# Nanobody edits against a Rhodobacterales ester cyclase

The target is an ester cyclase from Rhodobacterales: MTNSELLQNFIQAVWINGDLGAVDQLFAPDAGADGLLPDMTLTPEDFKTMVMALLNLVQEPEISLVKMLEDEDWVAMMMRVRAQSQIGPDQISATGQIMARFKDGKIVEVYNHFDFLGLFQQLGLIPHEAVTLCLSGEPLG

The starting nanobody, numbered sequentially along its chain, is: DVQLQASGGGSVQAGGSLRLSCVASQNNIDDYLFGWYRQVPGSQRERVALIYKTQAMYAGSVEGRFTISRDNAKNSIYLQMNNLKPEDSAVYYCRARSKGNYWGQGTQVTVSS

Backbone model:
Amino acid sequence: MTNSELLQNFIQAVWINGDLGAVDQLFAPDAGADGLLPDMTLTPEDFKTMVMALLNLVQEPEISLVKMLEDEDWVAMMMRVRAQSQIGPDQISATGQIMARFKDGKIVEVYNHFDFLGLFQQLGLIPHEAVTLCLSGEPLG
Amino acid sequence: DVQLQASGGGSVQAGGSLRLSCVASQNNIDDYLFGWYRQVPGSQRERVALIYKTQAMYAGSVEGRFTISRDNAKNSIYLQMNNLKPEDSAVYYCRARSKGNYWGQGTQVTVSS
């Protein structure tokens, strides 16, 4: 199985199927997930907690692959997530990127750039004007 | 294949309590993501609670009133429902997720004013 196929299967297992045990199977023992929280590397256990929290906010997530690139030990994936809001009537759509390095079929490091701002705005948790206010130099709230 | 049997539904007056049980047919359920869902006729199922190992999450509408728990030795998941309200009336379903996605049969909860 290629590193690209491993990453695709992992994304499906965790986010679509809710198979949180897949995290333990794919991550190397001291690997973590970067880019999900500012200046933090999440342990596999903290990552599963974040997955649970996000899965609690949406229903019926779907993931579309926009592009997959592989170069030696690295895989880069750009994806679009669609889901239904759990806390309101709206559907949501957000994009994300993952860049993972593999060794011996395991993730040894991974970096995430997901549009949480867009997600939380669509969920009604952050005001829609948040970016515009921040661009003008005004603080939120 | 995992089969789930939900039970413990019934009728109760507002302010009362019920405890739902869900028994899984398969041993070694430690790595499953379990959930309780509810459905009112004509609506989509609403997620009420999730549990993975010892970590639980709740819908905002039930937080502080409901508690999800599990007993792996008995292959069972529970939903303790306290301070029940008429809007909690629904058919409740348990769900188990891992490599597969399995639903239990529903159990009716009816809360009267």

All structures and binding outcomes below are computed predictions, not measurements.

## CDR1 and CDR2 against the target's helices

The first mutant, Y52F+Y58F, removes the hydroxyls from two CDR2 tyrosines. Binder Y52 rests against target L20, K48 and M52, and the backbone of Y58 hydrogen-bonds to target N56. The variant looks like a worse predicted binder than the baseline, here the starting design. It has no reliable pose, so it is unclear which hydroxyl matters.

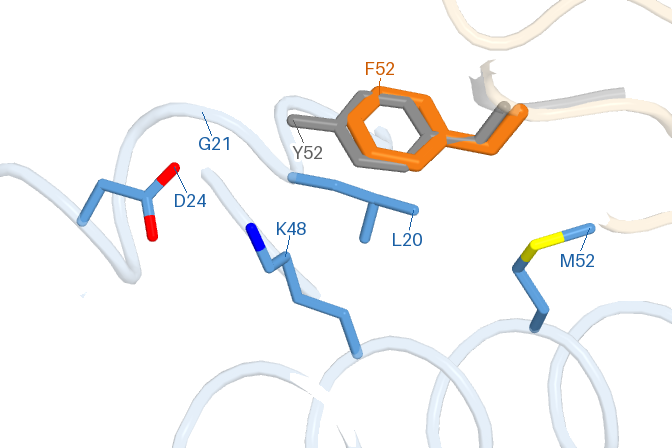
Y52F near target L20, K48 and M52, with the old side chain gray, the new one orange and target residues blue. Dashes in these pictures mark polar contacts in a single prediction; the text goes by what most predictions agree on, which may be fewer bonds.

L33F+L50F enlarges two leucines, one in CDR1 touching target G18 and one in CDR2 touching target N56. Grafting the pair onto the baseline greatly loosens its predicted grip. No dependable pose emerges, and at least one ring may be hard to accommodate.

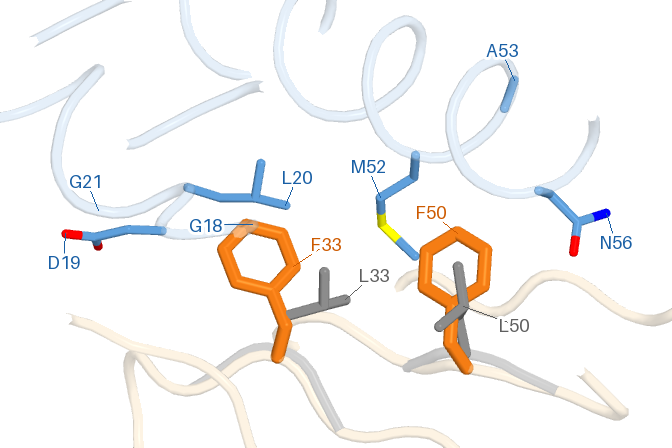
L33F+L50F, overlaid on the earlier pose, near target G18, L20, M52 and N56.

D31Y+Y52Q removes a CDR1 carboxylate close to the like charges of target D19 and D24, along with the ring beside target M52. The computed binding call is a large loss. The binder's placement is uncertain, but any relief of repulsion may be outweighed by lost aromatic packing.

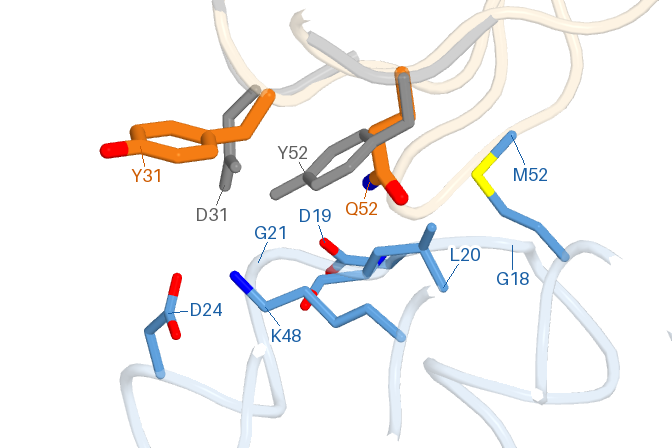
D31Y+Y52Q, overlaid on the earlier pose, near target D19, L20, D24 and M52.

The binder is next altered at the same acid and ring by D31M+Y52T. Its modelled grip is much looser, again without a settled pose. Threonine is probably too short to cover the surface that tyrosine does.

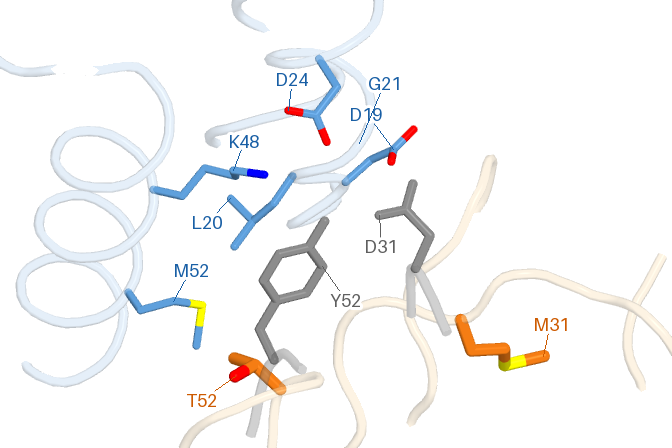
D31M+Y52T near target D19, L20, D24 and M52.

L50I+M57S+K99H changes the leucine beside target N56, a CDR2 methionine lying across target M52, A53 and N56, and a CDR3 lysine salt-bridged to target D19. This variant is predicted to bind far worse than the baseline. No trustworthy pose separates the edits, though serine offers little of methionine's nonpolar surface.

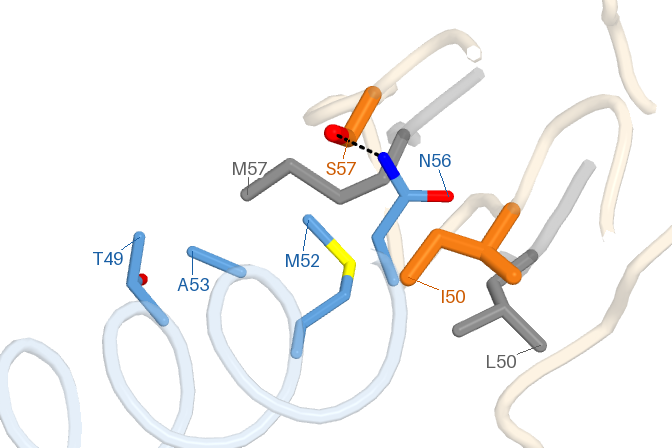
L50I and M57S near target M52, A53 and N56.

Y52I+Q55L replaces two CDR2 residues touching target M52, of which Q55 also hydrogen-bonds to target T49. Adding these edits sharply weakens the predicted hold and leaves the pose unresolved. Aliphatic side chains apparently cannot stand in for the ring and amide together.

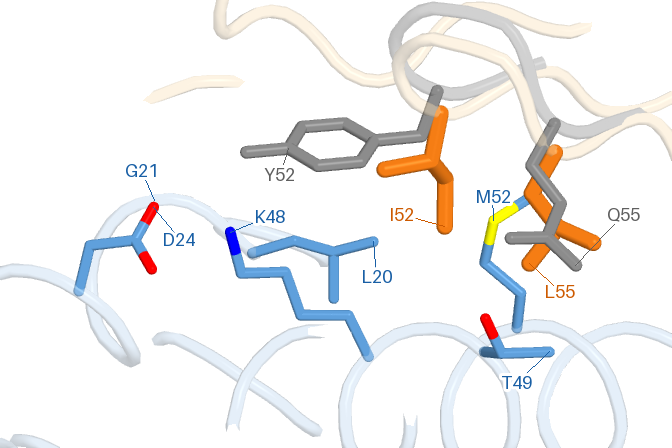
Y52I+Q55L, overlaid on the earlier pose, near target L20, T49 and M52.

D31S+L50Y+S98I edits the acid near target D19, the leucine beside target N56, and a CDR3 serine that grazes target N17 and D19. The predicted result is a large loss. There is no firm pose, and the added bulk at binder position 50 or 98 is only a possible cause.

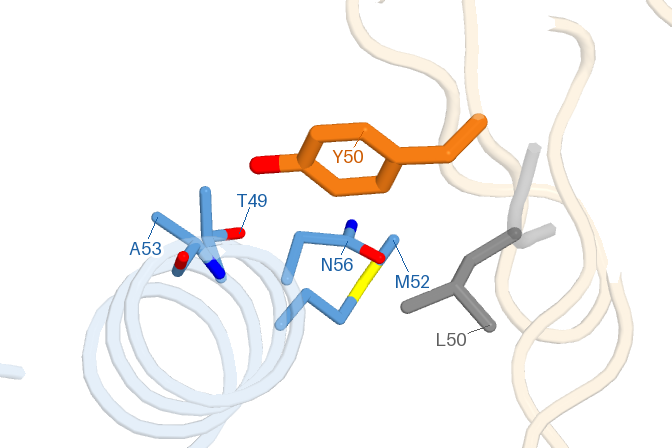
L50Y near target M52, A53 and N56.

L50F+Q55E changes the same leucine and the glutamine bonded to target T49. The binder's predicted grip tightens, and this mutant becomes the baseline. F50 reaches target M52 and L55 as well as N56, while E55 stays against target M52 without the T49 bond. Framework R47 gives up its contacts with target N56 and gains a backbone hydrogen bond to target Q59. Broader nonpolar packing plausibly explains the gain. The earlier loss with L50F therefore seems to depend on its companion edit, L33F, or on the absence of E55.

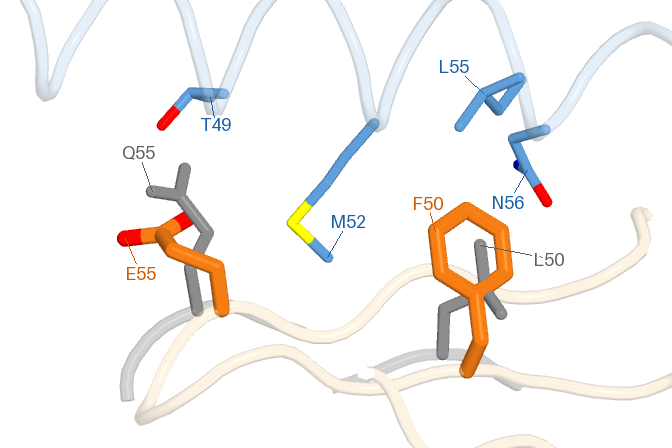
L50F+Q55E near target T49, M52, L55 and N56.

## CDR3 near target N17, and the CDR2 contacts

S98G+N101Q edits the CDR3 serine skimming target N17 and D19 and an asparagine with no lasting target contact. The variant looks like a better binder in the model and is carried forward. Q101 lies against target N17 and hydrogen-bonds to its backbone, probably thanks to its extra reach. G98 remains marginal but may let the loop adjust. Binder L33 gains contact with target L20 and binder R97 with target G18, while the salt bridge from binder K99 to target D19 disappears.

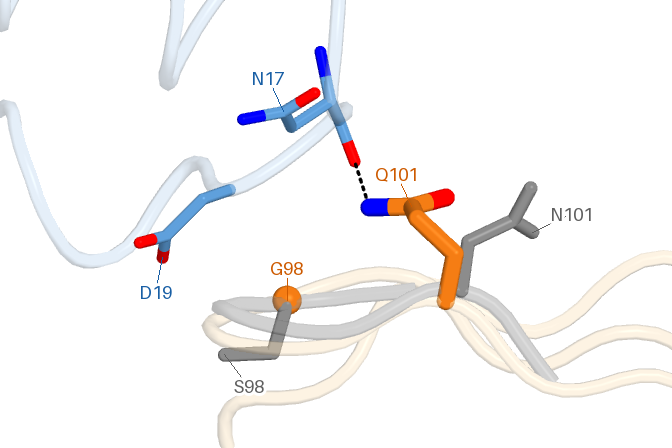
S98G+N101Q near target N17 and D19.

Y52I+M57F+R97S replaces both CDR2 residues flanking target M52, with Y52 by now also hydrogen-bonded to the backbone of target G21. It also shortens the arginine that bonds to the backbone of target I16 and touches N17 and G18. Grafting these edits onto the baseline greatly loosens its expected grip. No credible pose remains, perhaps because several contacts are disturbed at once.

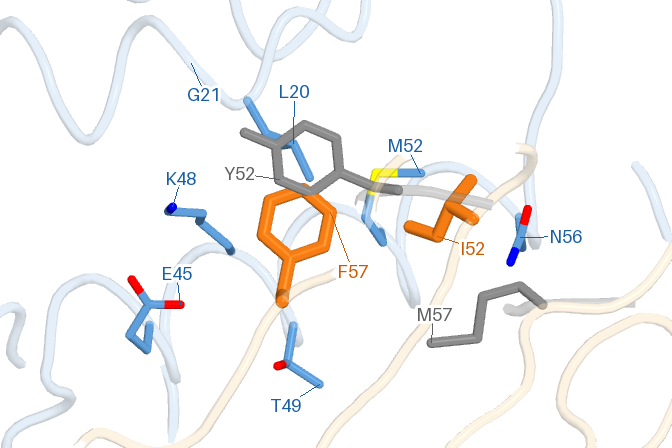
Y52I and M57F near target L20, G21, M52 and N56.

F50L+E55L+G98N removes the ring spanning target M52, L55 and N56, the glutamate beside target M52, and the glycine near target N17. The computed call is a large loss, with no clear pose. All three positions belong to earlier gains, and giving up the ring's wider packing may contribute.

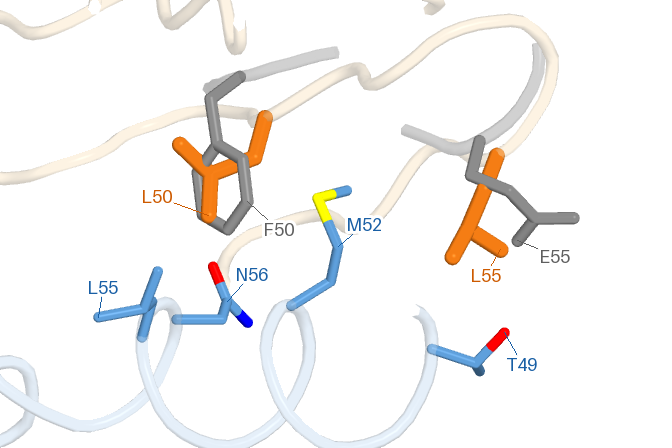
F50L and E55L near target M52, L55 and N56.

K53E+Y58T+R97Q alters a CDR2 lysine near the like charge of target K48, the tyrosine whose backbone bonds to target N56, and the arginine bonded to target I16. The modelled grip tightens, giving a new baseline. Q97 hydrogen-bonds to the backbone of target N17 and still touches N17 and G18, so a neutral amide appears sufficient there. T58 keeps the backbone bond, which needs no ring. E53 escapes one repulsion only to sit near target E45, and no single edit can be credited.

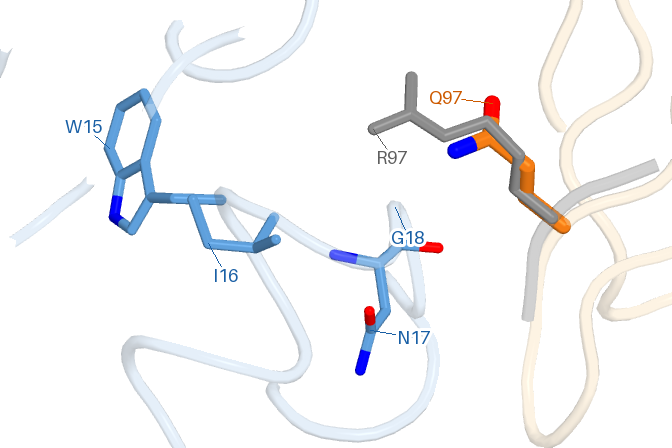
R97Q near target I16, N17 and G18.

## The interface rim and the surface around target M52

D31N+T54D+A56S neutralizes the acid near target D19 and changes two CDR2 residues without persistent contacts. The variant looks neither better nor worse in predicted binding, so the baseline stays. N31 and D54 make no stable contact and S56 only brushes target M52, which suggests that these positions are peripheral.

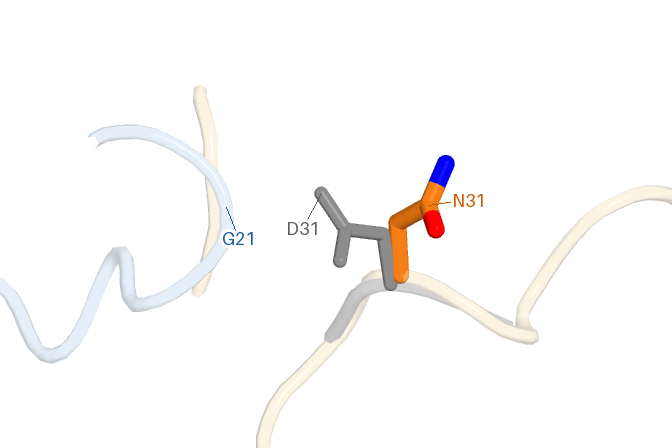
D31N near target G21.

Y52W+G98Q enlarges the ring that touches target L20 and M52 and bonds to G21, and adds a side chain near target N17 and D19. These edits greatly loosen the predicted grip. W52 contacts target L20, G21 and M52 but lacks the hydrogen bond, and Q98 hardly engages. Binder Q97 loses its bond to target N17, and binder L33 shifts from target L20 to G18. Binder R45 gains a backbone bond to target Q59, binder R95 forms a salt bridge with target E60, and binder E53 is no longer near target E45. The extra bulk may displace the binder in a way these changes cannot offset.

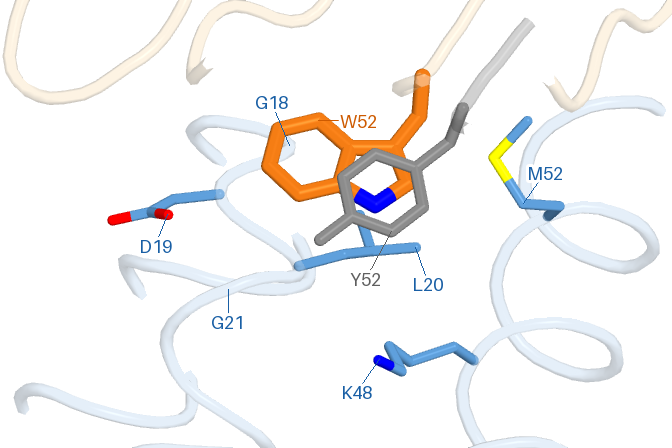
Y52W near target L20, G21 and M52.

D31N+I51R+A56S changes the acid near target D19, a CDR2 isoleucine grazing target M52, and the noncontacting alanine. The computed call is essentially no change, and the baseline is retained. N31 has no lasting partner, and R51 and S56 only skim target M52, probably too lightly to matter.

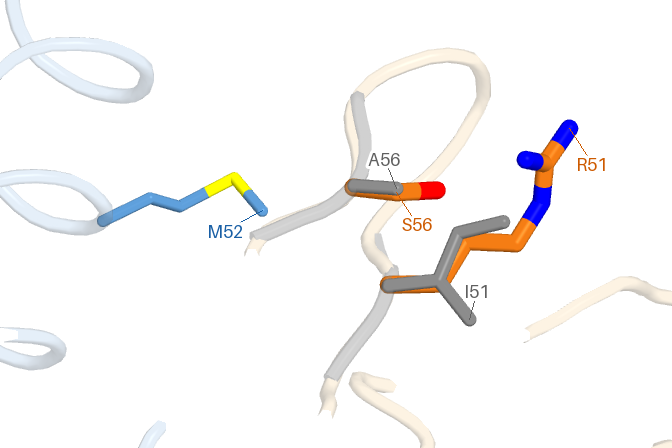
I51R and A56S near target M52.

I51R+A56S alters the same marginal isoleucine and alanine while keeping binder D31. The predicted grip stays about as it was, and the edits are not kept. Both new side chains again graze target M52. Comparison with the previous mutant isolates D31N and suggests that the repulsion from target D19 costs little.

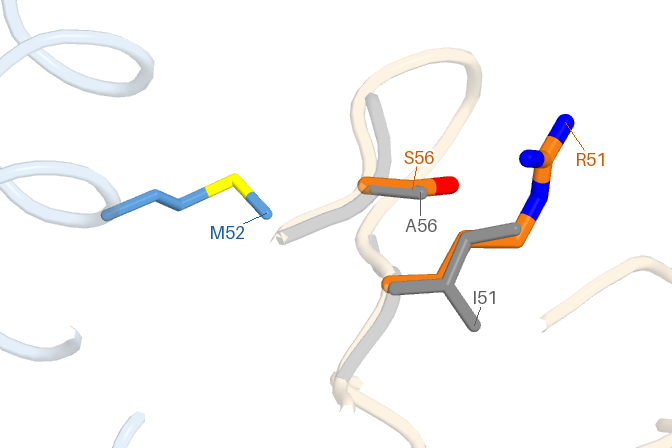
I51R+A56S beside target M52.

D30E+A56S edits a CDR1 and a CDR2 residue, neither in regular contact with the target. The variant is predicted to bind about as well as the baseline, which stands. E30 finds no partner and S56 remains at the edge of target M52, so little changes at the interface.

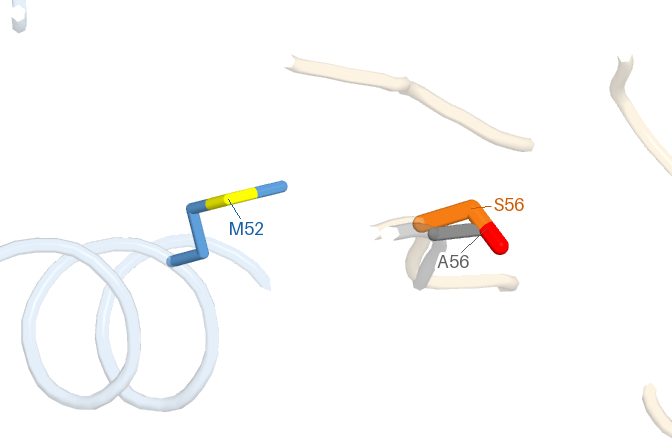
A56S near target M52.

F50I+Y52F+G98E removes the ring over target M52, L55 and N56, the hydroxyl of the tyrosine bonded to target G21, and the glycine near target D19. Grafting these edits onto the baseline greatly weakens its modelled hold. The pose is undetermined, but reduced packing, a missing hydrogen bond and an acid near target D19 could each contribute.

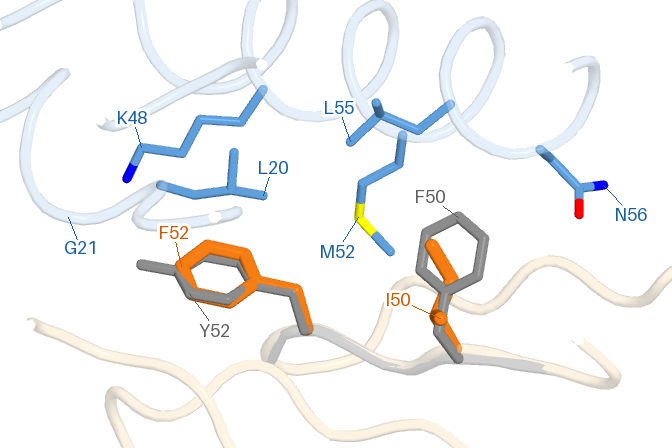
F50I and Y52F, overlaid on the earlier pose, near target G21, M52, L55 and N56.

## What the target wants

The best design carries L50F+K53E+Q55E+Y58T+R97Q+S98G+N101Q and is predicted to bind far better than the start, with a confidently modelled interface: DVQLQASGGGSVQAGGSLRLSCVASQNNIDDYLFGWYRQVPGSQRERVAFIYETEAMTAGSVEGRFTISRDNAKNSIYLQMNNLKPEDSAVYYCRAQGKGQYWGQGTQVTVSS

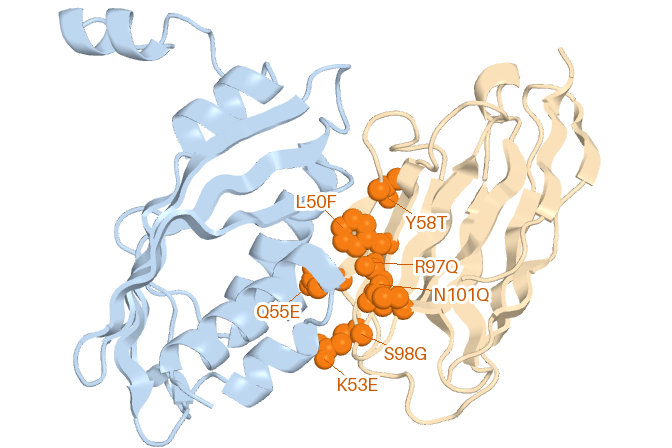
The final complex, with the target pale blue, the binder pale orange and side chains that differ from the start as orange spheres.

The predictions favor broad nonpolar coverage of the helical surface around target M52, supplied by binder F50, Y52 and M57, with E55 alongside and L33 against target L20. Tyrosine seems best suited to binder position 52, where it combines packing with a hydrogen bond to the backbone of target G21. Every mutant replacing it fares worse, although each carries other edits.

Around target N17, the predictions favor glutamines at binder positions 97 and 101, which bond to the target backbone, and glycine at 98. Framework R47 bonds to target L55, V58, Q59 and Q86, framework Q44 to target Q84, and the backbone of binder T58 to target N56.

The edits to avoid, on these predictions, are replacements of Y52, aliphatic side chains in place of F50, and residues larger than serine at binder position 98. The K99 salt bridge appears dispensable, and the edits tested on the final baseline at binder positions 30, 31, 51, 54 and 56 offer no predicted gain.